# Mutating a nanobody against a Nocardiopsis acyl carrier protein

The target is an acyl carrier protein from Nocardiopsis, or possibly one domain of it.

Target sequence: MTDSVDGVSELRAWLIEEVARRTATDPRRVDPALPFSALGLTSRGAAELTGALEVHMGRPVPTLLAWQYPSIDTLARHLVTGAHPAAAAGPAPAAGAPAEEPFRR

Starting nanobody: QVQLVESGGGSVQAGGSLRLSCAASGSSFVVISMGWYRQAPGKQRELVAAILIQGNINYADFVKGRFTISRDNAKNTVYLQMNSLKPEDTAVYYCKAKVVGLDGGFGEGDYWGQGTQVTVSS

The predicted pose of the binder on its target:
Amino acid sequence: MTDSVDGVSELRAWLIEEVARRTATDPRRVDPALPFSALGLTSRGAAELTGALEVHMGRPVPTLLAWQYPSIDTLARHLVTGAHPAAAAGPAPAAGAPAEEPFRR
Amino acid sequence: QVQLVESGGGSVQAGGSLRLSCAASGSSFVVISMGWYRQAPGKQRELVAAILIQGNINYADFVKGRFTISRDNAKNTVYLQMNSLKPEDTAVYYCKAKVVGLDGGFGEGDYWGQGTQVTVSS
């Protein structure tokens, strides 16, 4: 398995499979450019996805990222190419709701 | 608001054992996952072990069967049994919980414990 410059592609593929499982859809029908809400992912499902991502990647994945990068493509790109978890990612204050709601309640 | 209360850290000799525990308390939330991260001096915080509400468990590769995570769902408490400790396990261990709010609330997010020091002497 290769790991280098194709890190975004590999994480994208993993996310496609994971979203498909959580929405009970065919992975081939998961459009990675669509918002998670359009793919049928609930707010709880998005939070659970970030938990699964943490386990998969072995590093903290803040729940808010699913709101800030609300598609497979944007989330995968951010996680592979973005800044590493900051030192302030330790004890965090009780987080409020995201400024925008990409998911229905 | 969710609060995490950790216990069980301390100092041991190499080869020794410690058991960490972490209880999530508060009202109006569902715990999606709980787990343990660690941060050694000069290193990034890294996953040790996590357990999802569905019961799925994942361990970081460096654990190699030495640590066991378990959860008491009724108490929203997670445990980390750490055996065969090595000097490289020396770090601050943080409990982490992901939660969603029950009352249509938006208190969901990631909550961290204060951290507990684990020191393993050679």

Numbering is sequential along each chain, not antibody-style. The target's site spans a helical stretch from S43 to M57, the loop G58 to P62, and nearby T63. All structures and binding effects here are computed, not measured.

Initially, the nanobody's CDR3 residues K96 and K98 form salt bridges with target E54, while its framework residues Y37, L47 and W112 rest against the loop. Each variant mutates the best design so far, called the parent.

## G101P/G104V

Q: In CDR3, G101 has no steady contact and G104 grazes target R105. What does replacing these flexible glycines do?

A: The pair is predicted to be harmless, and the parent stays. P101 finds no partner and V104 still only grazes R105, so the interface appears to gain nothing.

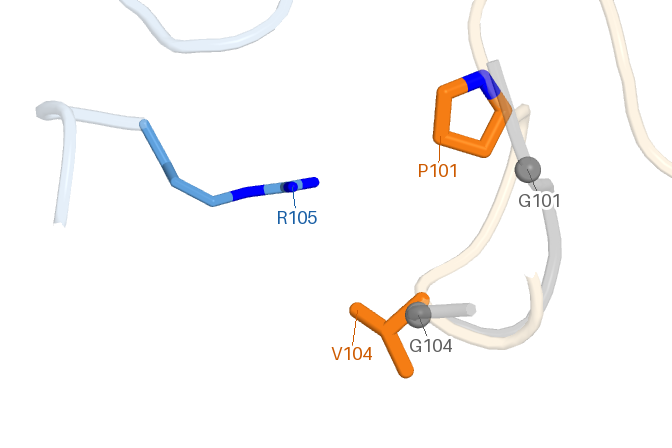
G101P/G104V near target R105, with old side chains gray, new ones orange and target residues blue. Throughout, dashed lines are the polar contacts of just the one model drawn; only those that persist from model to model count as bonds in the text.

## G104K/F106Y

Q: Binder G104 brushes target R105, and F106, also in CDR3, has no lasting contact. Do more polar side chains matter here?

A: Predicted binding is about the same, so the parent remains. Neither new residue engages the target steadily, which may explain the indifference.

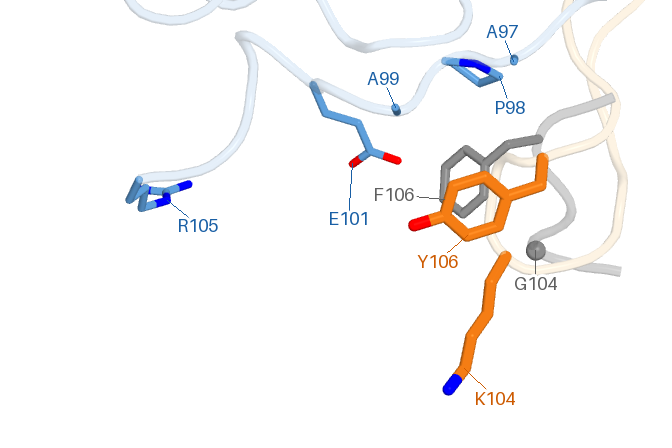
G104K/F106Y with target P98, E101 and R105.

## V100Y/G109Y

Q: In CDR3, V100 lies against target R44 and G109 just reaches target T63. How do two tyrosines fare?

A: This variant is a better predicted binder and becomes the parent. In a shifted pose, Y100 covers target S43 and R44, and Y109 meets T63 and L64. The broad rings plausibly fill space left empty before, though neither is tested alone.

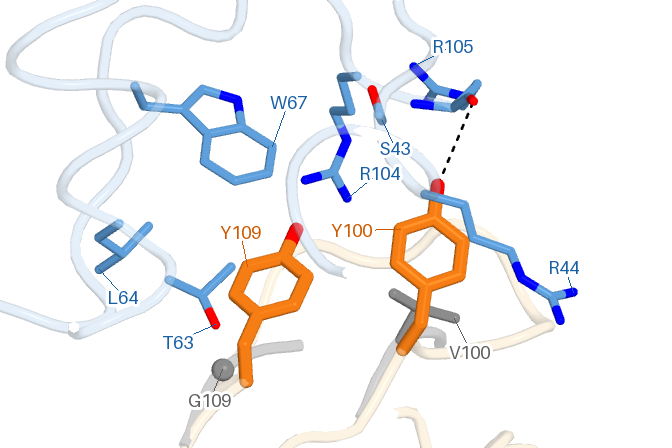
V100Y/G109Y with target S43, R44, T63 and L64.

## I32V/Y100D

Q: CDR1's I32 rests on target E48, and binder Y100 on target S43 and R44. What follows from shrinking both and adding a negative charge?

A: The mutations are predicted to be harmless, leaving the parent in place. V32 contacts target A47 and E48, and D100 forms a salt bridge with R44, perhaps offsetting the lost ring. Binder Y109 trades target L64 for W67, and binder F106 reaches the target's tail.

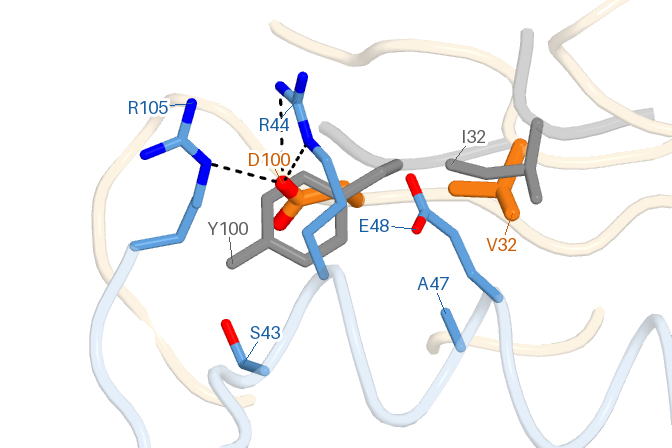
I32V/Y100D with target R44, A47 and E48.

## I32L/G104E

Q: Binder I32 contacts target E48, while G104 now has no steady partner. What about leucine and glutamate?

A: The variant is predicted to bind far worse and is dropped. No reliable pose emerges. Leucine's different branching may fit poorly, or glutamate may be repelled by the target's acidic residues, but the causes cannot be separated.

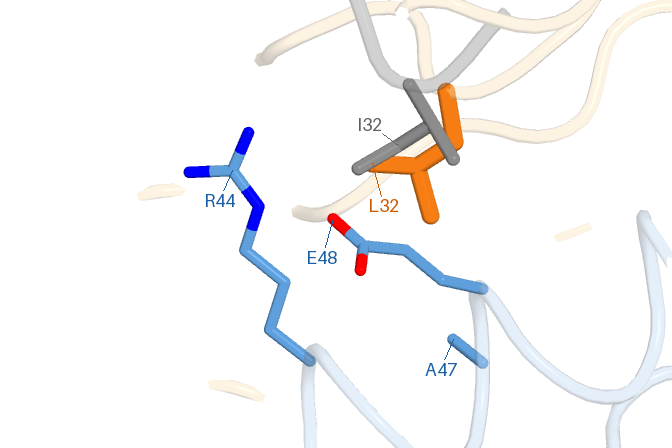
I32L with target R44, A47 and E48.

## N56S/L102E

Q: Neither N56 in CDR2 nor L102 in CDR3 contacts the target steadily. Can changing them make a difference?

A: Together they are predicted to be helpful, giving a new parent. S56 only skims target V55 and E102 has no steady contact, so the benefit may be indirect. As the pose shifts, binder S33 gains a hydrogen bond to target E54 and I32 reaches target A47, while Y109 leaves target L64.

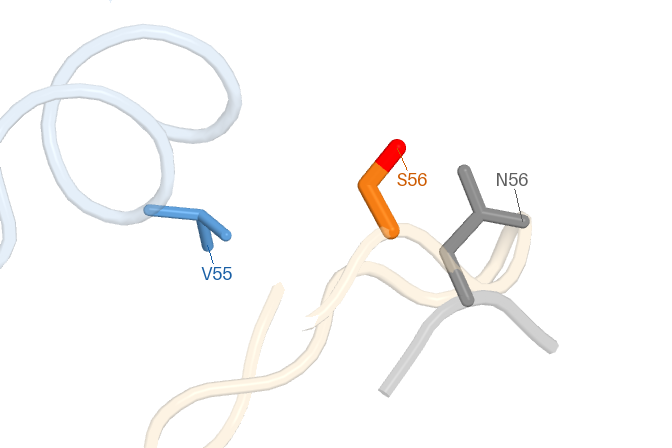
N56S beside target V55.

## S33D/Y100V

Q: CDR1's S33 hydrogen-bonds to target E54, and binder Y100 covers target S43, R44 and A47. How do aspartate and valine compare?

A: They make a poorer predicted binder, and the parent stands. D33 loses that bond, and V100 scarcely reaches R44 and A47. The pose moves: binder Y37 bonds to E54, but N58 loses its bond to target V55. Repulsion between D33 and E54 may contribute, as may the missing ring.

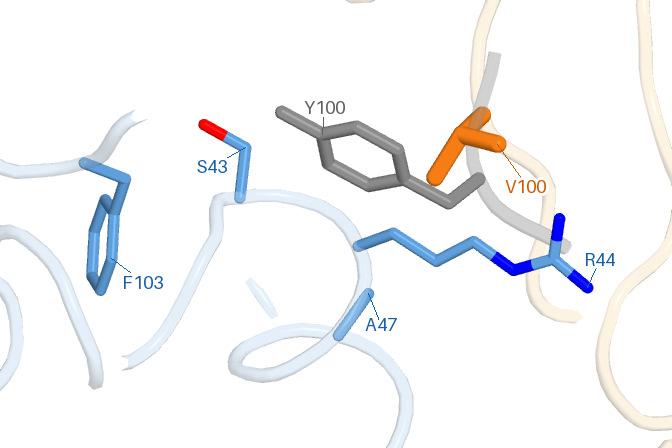
Y100V with target S43, R44 and A47.

## I57F/Y100I

Q: CDR2's I57 grazes target V55, and binder Y100 lies over target S43, R44 and A47. What if the aromatic and branched side chains trade places?

A: The swap is predicted to be harmless, and the parent is retained. F57 has no steady contact and I100 only brushes R44 and A47. In the shifted pose, binder S33 and N58 lose hydrogen bonds, but new ones from Y37 to target E54 and L47 to target G58 may compensate. Tyrosine at 100 thus seems replaceable.

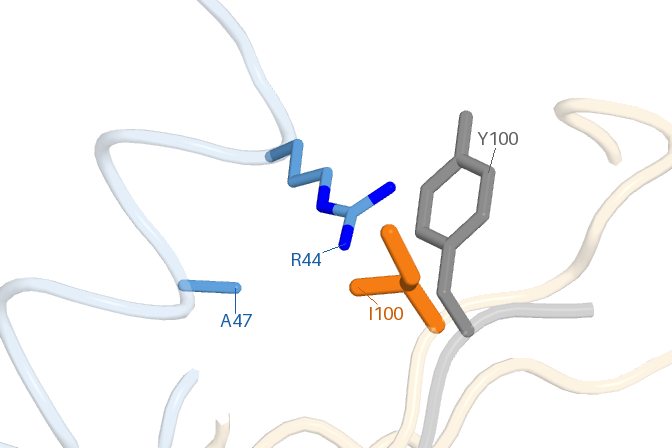
Y100I with target R44 and A47, the old binder laid onto the new pose.

## Y100R/F106I

Q: Binder Y100 sits against target S43, R44 and A47, and F106 against target P98. What happens with arginine and isoleucine?

A: The pair is predicted to be very harmful and is discarded. With no dependable pose to inspect, repulsion between R100 and target R44 is only a reasonable guess, and F106I may share responsibility.

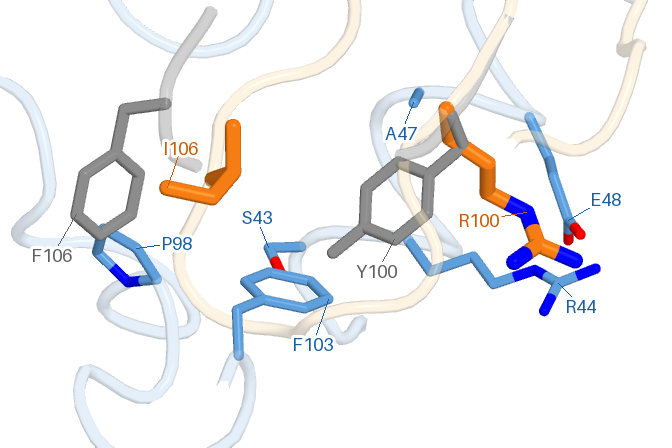
Y100R/F106I with target R44, A47 and P98, laid onto the parent's pose.

## I51L/N58Q

Q: In CDR2, I51 skims target V55, while N58 lies against V55 and hydrogen-bonds to the target backbone at V55 and H56. How do close chemical relatives perform?

A: This variant is predicted to bind worse, so the parent stays. The pose shifts, L51 has no steady contact, and Q58 keeps the packing without the hydrogen bonds. Glutamine's extra carbon probably misplaces the amide. Binder L52 also leaves target G51.

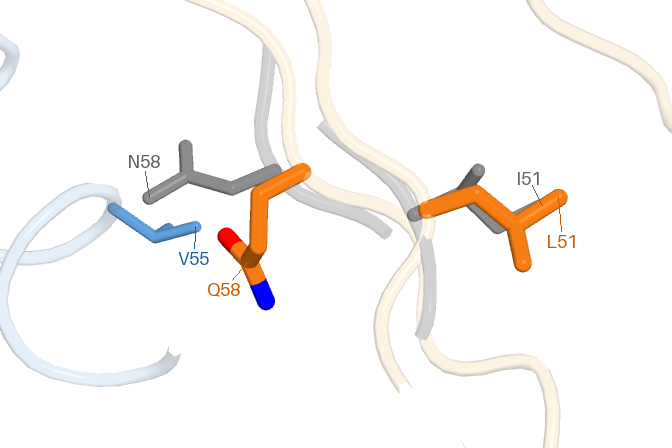
I51L/N58Q near target V55, the old binder laid onto the new pose.

## V30P/A50S

Q: CDR1's V30 just touches target R44, and CDR2's A50 just touches target V55. What do proline and serine do?

A: The result is a much poorer predicted binder, without a credible pose, and is set aside. Such light contacts do not explain the loss, though either mutation might disturb the nanobody's loop shapes.

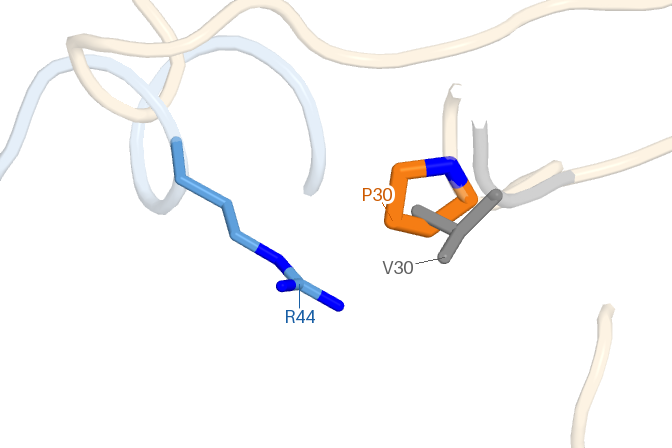
V30P near target R44, laid onto the parent's pose.

## K96H/Y100Q

Q: Binder K96 forms a salt bridge with target E54, and Y100 covers target S43, R44 and A47. Can histidine and glutamine stand in?

A: They are predicted to be very harmful, and the parent holds. No trustworthy pose appears. Histidine is shorter than lysine and mostly uncharged, so it probably forfeits the salt bridge, although Y100Q may also contribute.

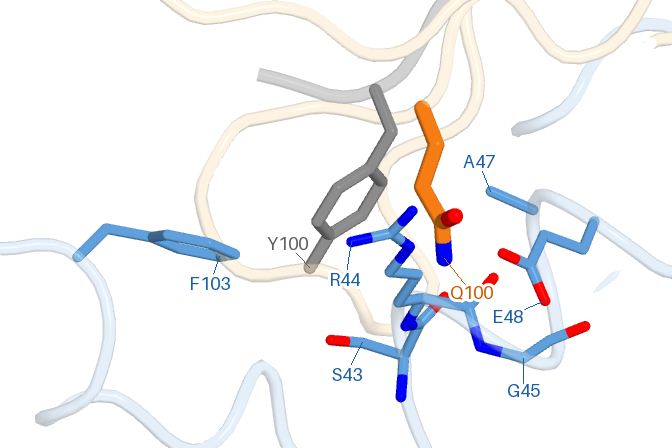
Y100Q with target S43, R44 and A47, laid onto the parent's pose.

## N58M/G101F

Q: Binder N58 bonds to the backbone of target V55 and H56, while G101 has no steady contact. What comes of making both hydrophobic?

A: The variant is predicted to bind worse and is not kept. M58 rests on V55 but cannot replace the amide's hydrogen bonds, a likely cost, and F101 finds no partner. The shifted pose also separates binder S33 from target E54, and L52 from target G51 and A52.

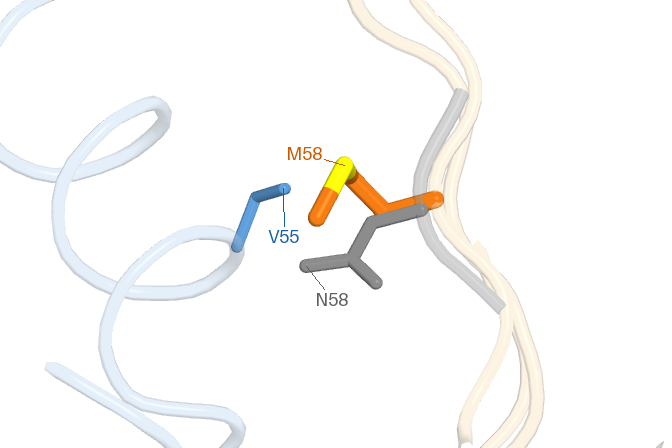
N58M beside target V55, the old binder laid onto the new pose.

## I57Q/E102L

Q: Binder I57 grazes target V55, and E102 has no steady contact. What is the effect of glutamine at 57 with leucine restored at 102?

A: This is a far poorer predicted binder with no convincing pose, so the parent remains. The contacts offer no explanation. Earlier designs dock with L102, which casts some suspicion on Q57.

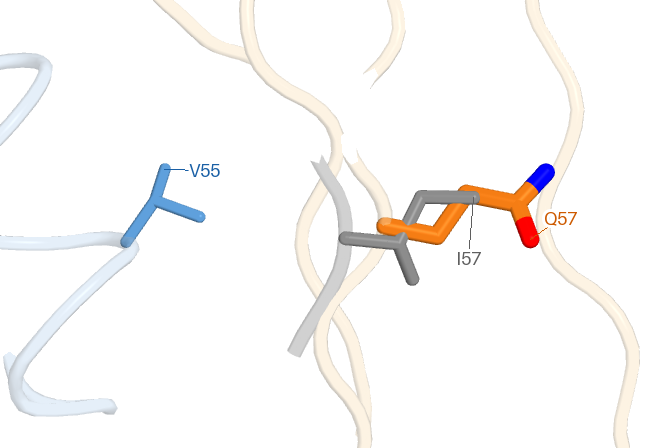
I57Q near target V55, laid onto the parent's pose.

## L52P/G101S

Q: CDR2's L52 lies across target G51, A52 and V55, while binder G101 has no steady partner. How do proline and serine fare?

A: The mutations are predicted to be harmful and are dropped. The pose shifts, and neither new residue makes steady contact. Losing leucine's cover over this nonpolar patch is the likeliest cause.

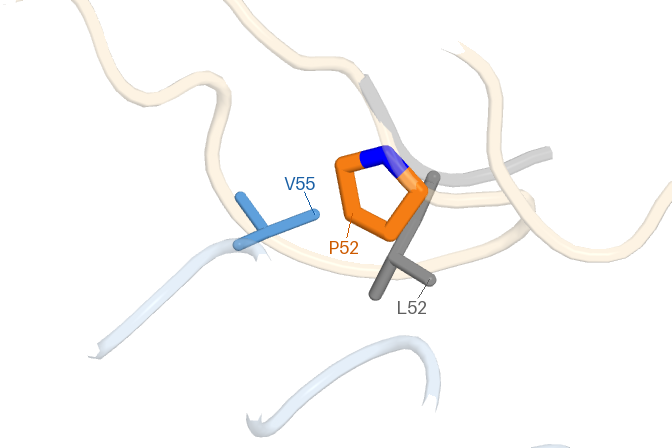
L52P near target V55, the old binder laid onto the new pose.

## S56V/G101F

Q: Binder S56 skims target V55, and G101 makes no lasting contact. What do valine and phenylalanine bring?

A: The variant is predicted to bind better and becomes the parent. V56 still only skims V55 and F101 has no steady partner, so their contacts leave the gain unexplained. G101F appears here and in a poorer variant, suggesting that N58M causes that earlier loss.

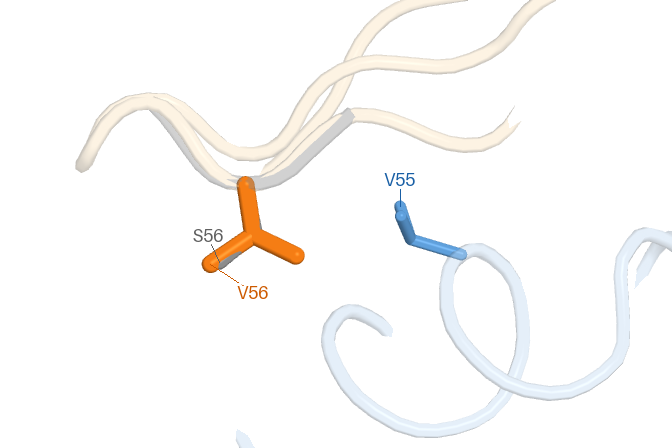
S56V beside target V55, the old binder laid onto the new pose.

## The resulting design

The best design carries N56V/V100Y/G101F/L102E/G109Y. It is predicted to bind far better than the start, with moderate confidence in the modelled interface, where binder E102 now forms a salt bridge with target R44.

Final sequence: QVQLVESGGGSVQAGGSLRLSCAASGSSFVVISMGWYRQAPGKQRELVAAILIQGVINYADFVKGRFTISRDNAKNTVYLQMNSLKPEDTAVYYCKAKVYFEDGGFGEYDYWGQGTQVTVSS

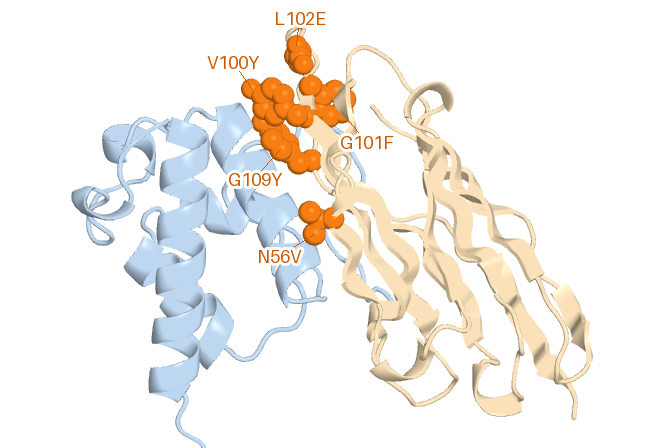
The final complex, with target pale blue, binder pale orange and side chains that differ from the start as orange spheres.

## What this target wants

The predictions favor positive and hydrogen-bonding side chains around target E54. Binder K96 supplies the salt bridge and S33 a hydrogen bond, while K98 packs alongside and bonds to target T50, V61 and T63. Binder D110 also bonds to T63.

On the target's G51, A52 and V55 patch, they favor leucine at binder position 52, with asparagine at 58 to reach the backbone. Binder I32 covers target A47 and E48, and Y37, L47 and W112 cover the target's loop. Tyrosines at binder positions 100 and 109 suit the surfaces around target R44 and T63, although aspartate and isoleucine at 100 are tolerated in the combinations tried. Acidic residues can pair with R44.

The predictions argue against like charges facing R44 or E54, replacing binder K96 or N58, and prolines at binder positions 30 or 52. Because every variant changes two residues, these individual preferences remain inferences.